# Mutations in a nanobody designed against bacterial peptidyl-tRNA hydrolase

Target, peptidyl-tRNA hydrolase: MQSKFPSFNDIDIIIALGNPGSEYAHTYHNAGALFVRFLRESSFATPPAIESLGVFMNVSGPAVKKILKKDGVKPERMLLVHDDVDIPVGEYKLSFGSGAAGHHGVESTIETLGTKDFWRLRIGIAKTIETHEGTFIKLKADTYVLKHISQADNTLLQGAFEKAAEQLNA

Starting nanobody (VHH): EVQLVESGGRLVRTGGSLRLSCAASGSISNIDQMGWFRQAPGKEREVVALIDVRDGTTWHADFVKGRFTISRDNAKNTVYLQMNSLKPEDTAVYYCAALGDSPSGSYWGQGTQVTVSS

Folding the sequences together gives this model.
Amino acid sequence: MQSKFPSFNDIDIIIALGNPGSEYAHTYHNAGALFVRFLRESSFATPPAIESLGVFMNVSGPAVKKILKKDGVKPERMLLVHDDVDIPVGEYKLSFGSGAAGHHGVESTIETLGTKDFWRLRIGIAKTIETHEGTFIKLKADTYVLKHISQADNTLLQGAFEKAAEQLNA
Amino acid sequence: EVQLVESGGRLVRTGGSLRLSCAASGSISNIDQMGWFRQAPGKEREVVALIDVRDGTTWHADFVKGRFTISRDNAKNTVYLQMNSLKPEDTAVYYCAALGDSPSGSYWGQGTQVTVSS
Repeated sequence: MQSKFPSFNDIDIIIALGNPGSEYAHTYHNAGALFVRFLRESSFATPPAIESLGVFMNVSGPAVKKILKKDGVKPERMLLVHDDVDIPVGEYKLSFGSGAAGHHGVESTIETLGTKDFWRLRIGIAKTIETHEGTFIKLKADTYVLKHISQADNTLLQGAFEKAAEQLNA
Repeated sequence: EVQLVESGGRLVRTGGSLRLSCAASGSISNIDQMGWFRQAPGKEREVVALIDVRDGTTWHADFVKGRFTISRDNAKNTVYLQMNSLKPEDTAVYYCAALGDSPSGSYWGQGTQVTVSS
């Protein structure tokens, strides 16, 4: 049987990427951790979910590998949840076997595991702004990924979290 | 509502310096960041530097690293861009922007022309 998208039944563990500590908890770069918190506060029945690896983003891979080894989980049955600068805020994508596209936590994970054959939930954080002339500018991610999520963007992210969880629960 | 008025753009020689000013009027209570964008003819508008209005942290684009410095005078609601070691490729209209906490809550100035001669 070939599944185009995973469900929670295809996943043995959910692991969020993000930076540790309260100062980073509500930043764009921690959108993956916020999704796991959303799941924990929801009524969805999910596999075990790890909100924080307790390490900074660029050293995520060793932490992921340790957890997979401890729990006997193959990479193909892991869902890695993280922010994505190429997907608009309020949107998400589920991907298998995709490259890191410059995300340091994903890069660390692929390098350490020696494979990219795992599921990813990519939470969109791309921001655009409208000029006075009605054109749109994509804001460079490093201007805001470590900044606190705005109220407007938080509303969009909560909507994306609900839709992603519903899709995974299908 | 926020109104932004830029000033300070002019013709300067390569290697020269220039300071841009952006005076903000109106309420900035919903503004997260202020800063500078630029647009050369036929190119897309790009971010140059931003300053967080709440905590004062700054961001500068790599192409201006070490040459441009953003700052803010909270008492005057004025943001500055100190531009040193100017190059011909810095020639552009420079826009002040105030970025709100909603997708459509941004405010822009009219722009000020900076021209750097060879």

The site lay between target residues Lys127 and Leu156. It combined hydrophobic side chains (Ile129, Ile137, Leu139), a polar stretch (Lys140, Asp142, Thr143, Lys147) and a helix carrying Ala152 and Asp153. Numbering is sequential along each chain and follows no antibody scheme.

All structures and outcomes here came from a predictive model, and none was measured in an experiment. Each mutant was made from, and compared with, the best design at that point, called the parent.

## 1. Trp59His

Trp59, in the nanobody's CDR2, lay against target Lys140, Asp142 and Thr143 and hydrogen-bonded to Asp142. Histidine here was predicted to destabilize the complex greatly. The model could not place the mutant reliably, so its contacts are unknown, but the smaller ring may have covered too little surface.

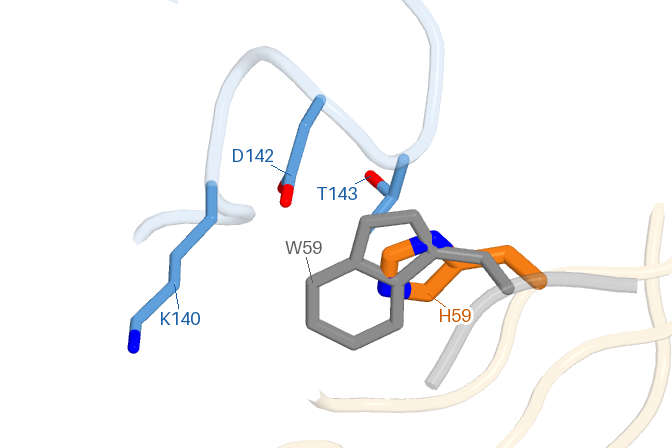
Trp59His, with the old side chain in gray, the new one in orange, and target Lys140, Asp142 and Thr143 in blue. Here and below, any dashes link polar atoms that lie close in one sampled model; the discussion ignores those that don't recur across predictions.

## 2. Trp59Arg

Arginine replaced the same tryptophan, the hydrogen-bond partner of target Asp142. The calculation strongly disfavored it and gave no dependable structure. A positive charge near the aspartate apparently could not stand in for a broad, rigid ring.

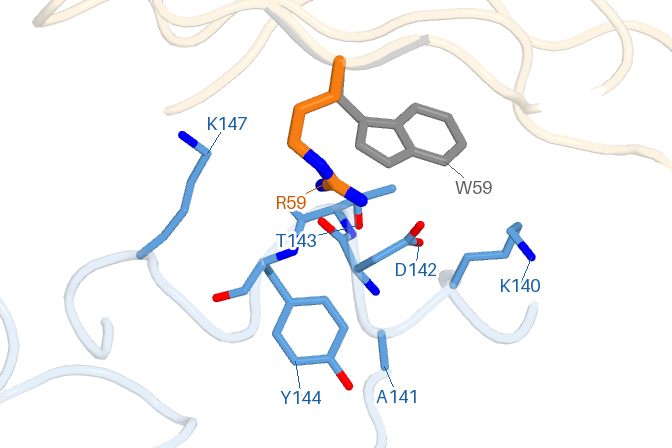
Trp59Arg laid onto the parent's pose, with target residues including Lys140, Asp142 and Thr143.

## 3. Leu99Ile

Leu99 in CDR3 rested against target Ile129 and Leu139. With isoleucine, predicted binding was about the same, and the parent was kept. Both contacts persisted, as might be expected from a hydrophobic side chain of equal size.

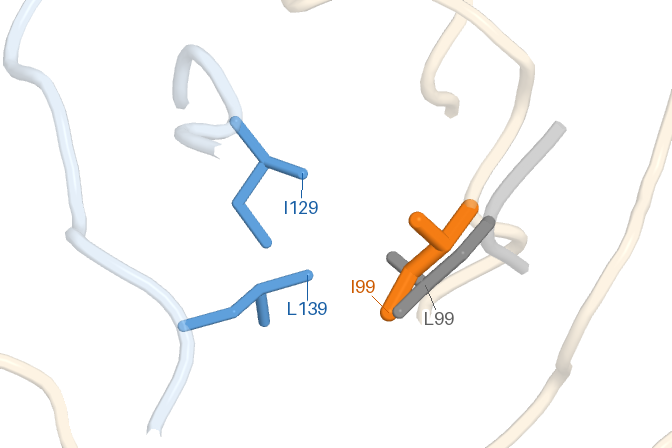
Leu99Ile beside target Ile129 and Leu139.

## 4. Trp59Gln

Glutamine took the place of the CDR2 ring that covered target Lys140, Asp142 and Thr143. By the model, this mutant was far less likely to bind, and its placement was uncertain. Glutamine, histidine and arginine can all donate hydrogen bonds, which suggests that tryptophan's size and shape mattered beyond that ability.

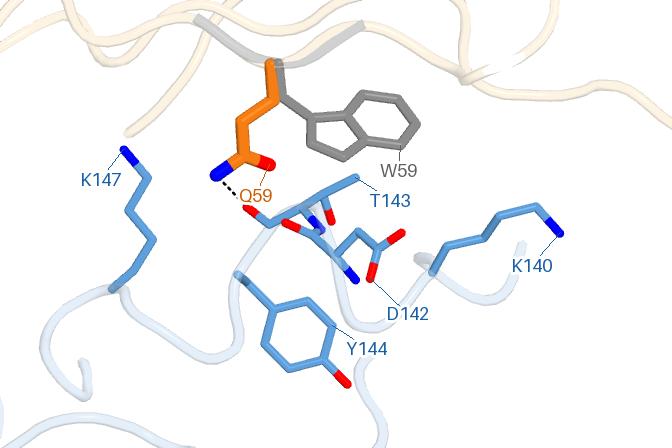
Trp59Gln with target Lys140, Asp142, Thr143, Tyr144 and Lys147.

## 5. Asp101Gln

Asp101 in CDR3 made a backbone hydrogen bond to target Ser150. Glutamine left the prediction essentially unchanged and was not carried forward. It leaned against Ser150 without that bond, so neither the bond nor the negative charge seemed essential.

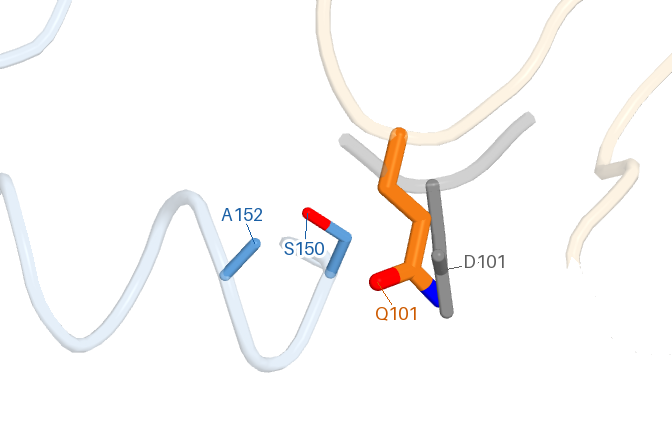
Asp101Gln near target Ser150 and Ala152.

## 6. Ser106Leu

Ser106 in CDR3 only grazed target Ile129 and Glu130. Leucine was predicted to weaken binding sharply. No trustworthy arrangement of the complex emerged, so crowding by the larger side chain is only a possible explanation.

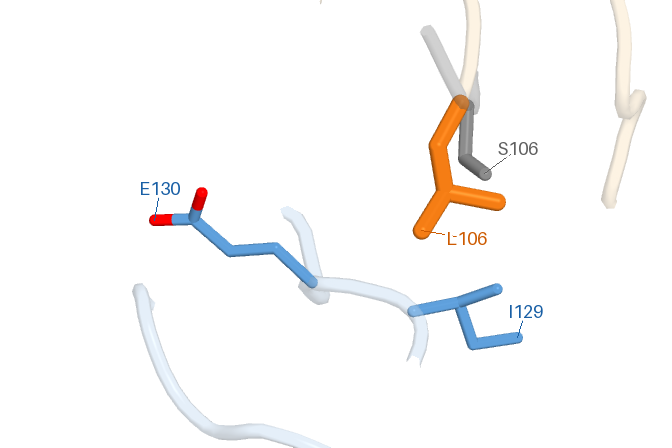
Ser106Leu laid onto the parent's pose, beside target Ile129 and Glu130.

## 7. Asp52Ala

Asp52 in CDR2 formed a salt bridge with target Lys147. The alanine mutant was predicted to bind far worse. Ala52 scarcely reached the lysine, and nanobody Val47 and Trp59 both lost contact with target Lys140, although Asp101 settled against target Ser150. Removing the charged partner probably loosened this side of the interface.

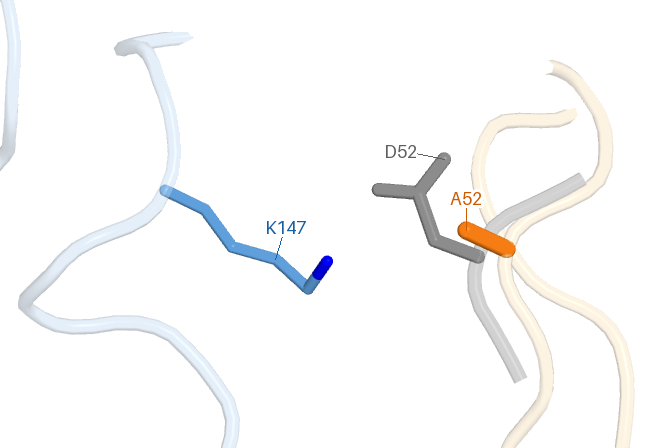
Asp52Ala next to target Lys147.

## 8. Leu99Met

Methionine replaced the CDR3 leucine that touched target Ile129 and Leu139. The mutation was heavily disfavored by the calculation, which found no reliable binding mode. Since isoleucine was tolerated, this spot may need a compact, branched side chain as well as a hydrophobic one.

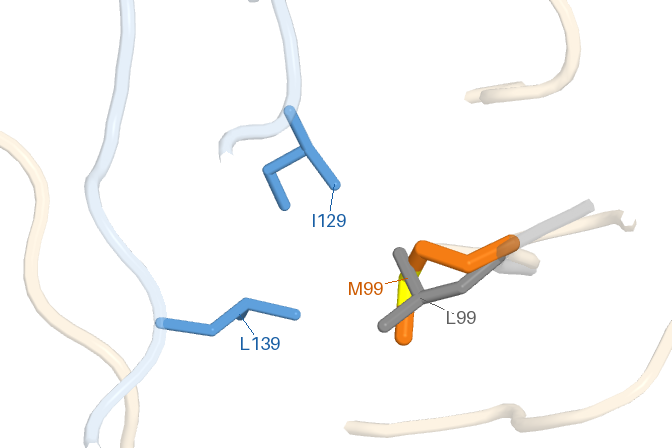
Leu99Met with target Ile129 and Leu139.

## 9. Asp101Lys

This mutation reversed the charge of nanobody Asp101, which had a backbone hydrogen bond to target Ser150. Predicted binding became much weaker. Lys101 merely brushed target Lys127, Ser150 and Asp153, and nanobody Gln33 lost its contact with target Lys147. Neutral glutamine had been tolerated, so the positive charge, perhaps repelled by Lys127, was the likelier problem.

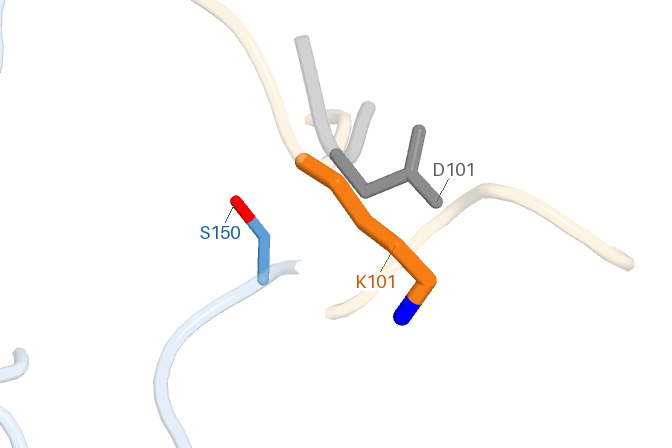
Asp101Lys beside target Ser150.

## 10. Met34Ile

Met34 in CDR1 had no persistent contact with the target. The isoleucine mutant was about as likely to bind, by the model, and the parent stayed. Ile34 did not engage the target either, which probably explains the lack of effect.

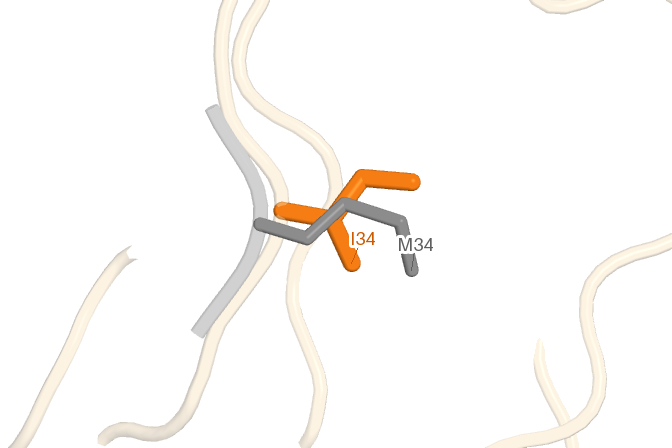
Met34Ile, with no target residue close enough to be drawn.

## 11. Ser106Thr

Threonine added a methyl group to nanobody Ser106, which lightly touched target Ile129 and Glu130. The mutant was predicted to bind worse. Thr106 pressed against Ile129, and nanobody Gln33 gained a hydrogen bond to the backbone of target Thr143. These gains do not explain the result, though both replacements tried here were larger than serine.

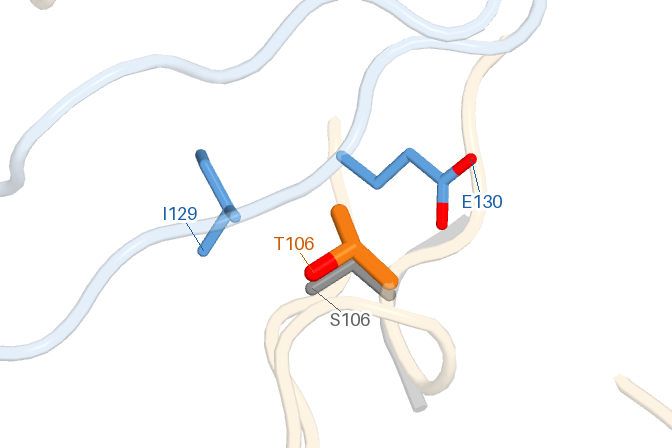
Ser106Thr with target Ile129 and Glu130.

## 12. Pro103Ala

Pro103 in CDR3 made glancing contacts with target Thr128, Ile129, Glu130 and Asp153. Alanine was predicted to stabilize the complex, and this mutant became the parent. Ala103 only skimmed target Ala152, but its neighbor Ser102 gained a hydrogen bond to target Asp153. Removing proline's backbone constraint may have let the loop settle against the helix.

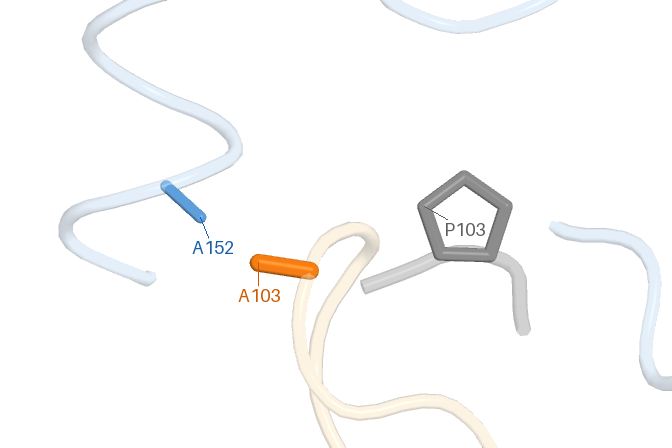
Pro103Ala near target Ala152, with the old nanobody laid onto the new pose.

## 13. Leu99Ile

Isoleucine was tried again, now alongside Ala103, in a parent whose Leu99 still touched target Ile129 and Leu139. The calculation had no clear preference, so leucine stayed. Ile99 kept both contacts, while nanobody Tyr95 lost one with target His132. The two branched side chains again seemed interchangeable.

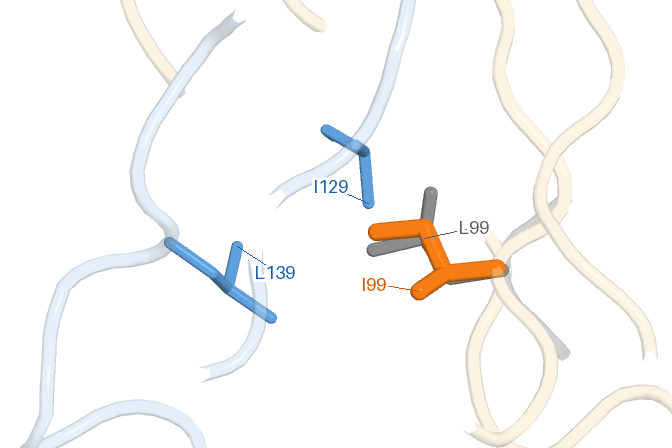
Leu99Ile with target Ile129 and Leu139.

## 14. Ser102Tyr

Ser102 in CDR3 hydrogen-bonded to target Asp153 in the parent. Tyrosine made the nanobody far less likely to bind, by the model. The ring lay against target Leu156, and the bond to Asp153 was gone. The added hydrophobic contact apparently did not make up for the short polar link.

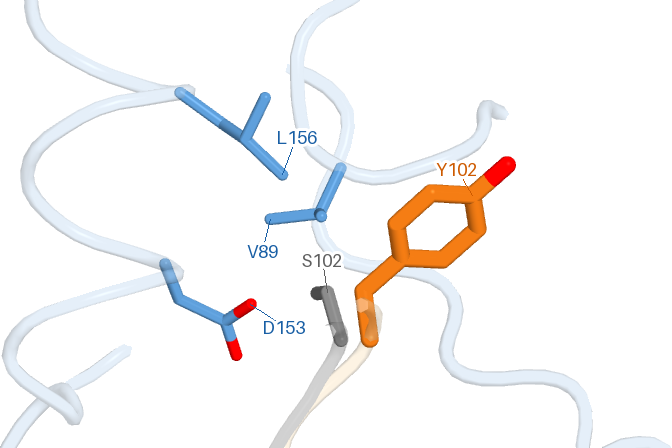
Ser102Tyr among target Val89, Asp153 and Leu156.

## 15. Gln33Tyr

Gln33 in CDR1 rested against target Lys147. Tyrosine was predicted to weaken binding. It hydrogen-bonded to the backbone of target Thr143, and nanobody Asp55 gained a salt bridge with Lys147. However, nanobody Phe37, Val47 and Leu99 lost contact with target Ile129, Lys140 and Leu139, respectively, suggesting that the bulky ring shifted the surrounding interface.

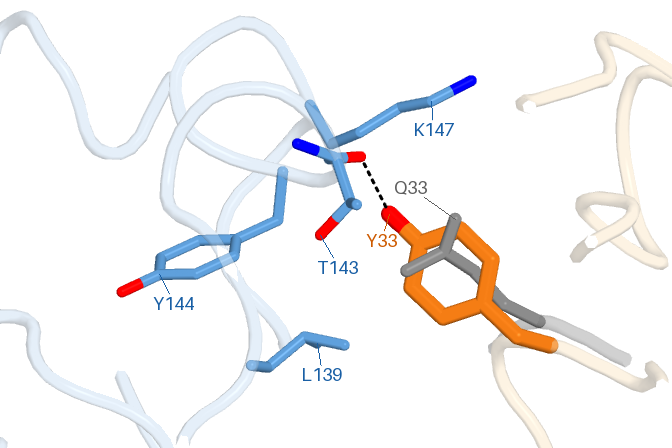
Gln33Tyr with target Leu139, Thr143, Tyr144 and Lys147.

## 16. Gln33Leu

Leucine replaced the same glutamine beside target Lys147. A large destabilization of the complex was predicted. Leu33 made no lasting target contact, and nanobody Val47 lost target Lys140, although Asp55 again paired with target Lys147. A side chain with no polar tip probably suited these surroundings poorly.

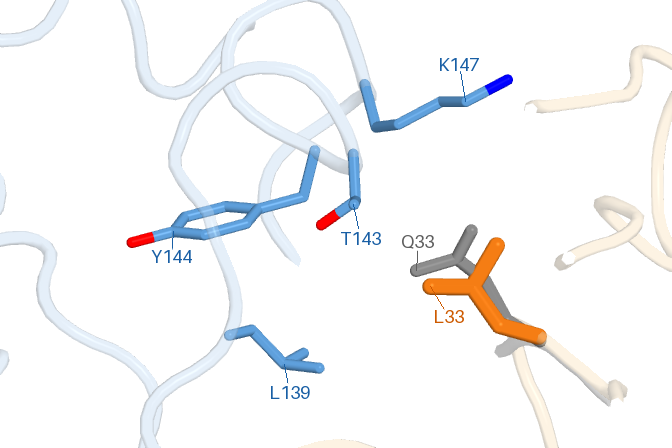
Gln33Leu near target Leu139, Thr143, Tyr144 and Lys147.

## 17. Ala103Met

Ala103 in CDR3 just reached target Ala152. Methionine made no appreciable difference to predicted binding, and alanine was retained. Met103 made fuller contact with Ala152, so the earlier gain at this position probably owed more to losing proline than to side-chain size.

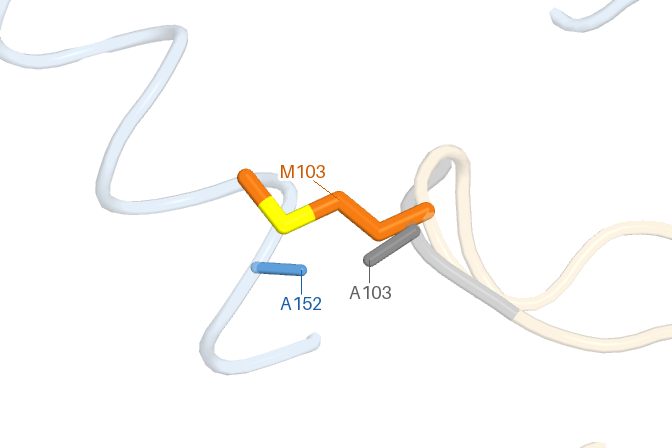
Ala103Met beside target Ala152.

## 18. Leu50Gln

Leu50 in CDR2 sat against target Thr143. Glutamine was predicted to strengthen binding and was carried forward. Gln50 lay against target Leu139 and Lys140 and hydrogen-bonded to Thr143 and the Lys140 backbone. Its amide probably satisfied polar groups that leucine could not.

Elsewhere, nanobody Asp32 gained a salt bridge with target Lys127, while Gln33 gained contact with target Leu139 and a hydrogen bond to Thr143. In exchange, nanobody Phe37 left target Ile129, Asp52 lost its salt bridge with target Lys147, and Trp59 lost its hydrogen bond to target Asp142.

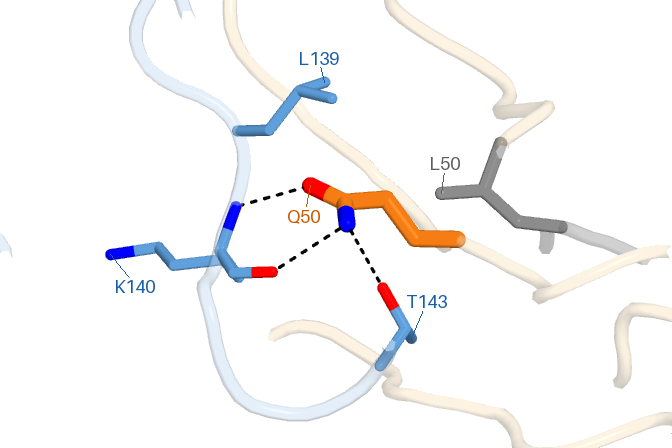
Leu50Gln with target Leu139, Lys140 and Thr143.

## The final design

The best design carried Pro103Ala and Leu50Gln. It was predicted to bind far better than the starting nanobody, and its interface was modelled with confidence.

Final nanobody: EVQLVESGGRLVRTGGSLRLSCAASGSISNIDQMGWFRQAPGKEREVVAQIDVRDGTTWHADFVKGRFTISRDNAKNTVYLQMNSLKPEDTAVYYCAALGDSASGSYWGQGTQVTVSS

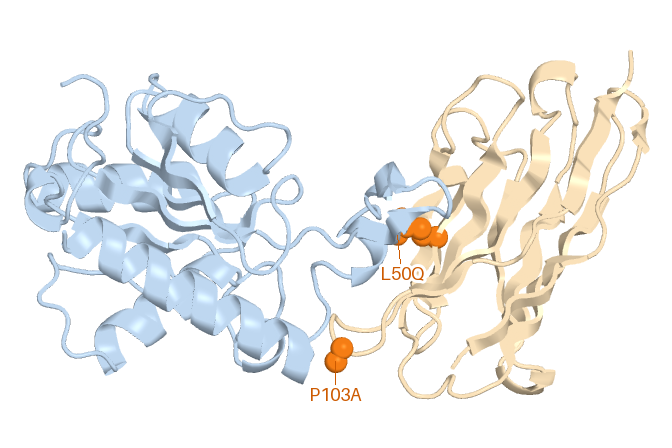
The whole final complex, with the target in pale blue, the nanobody in pale orange, and the side chains that differ from the start as orange spheres.

## What this target wants from a binder

The predictions favored a design that covered the target's Ile129, Ile137 and Leu139 with hydrophobic side chains, supplied by nanobody Phe37, Leu99 and Trp108. Position 99 accepted leucine or isoleucine. Phe37 and Trp108 were never varied, nor was Arg45, which formed a salt bridge with target Glu133.

Along the polar stretch, the calculation preferred a nanobody with tryptophan at 59, hydrogen-bonding glutamines at 33 and 50, and aspartate at 52. In the final model Asp52 still touched target Lys147, but Asp55 supplied the salt bridge. In CDR3, the preferred residues were serine at 102, facing target Asp153, serine at 106, and alanine or methionine in place of proline at 103.

The predictions argued against histidine, arginine or glutamine at 59, alanine at 52, methionine at 99, lysine at 101, tyrosine or leucine at 33, and added bulk at 102 or 106. A new contact alone was a poor guide, since several disfavored mutants gained one.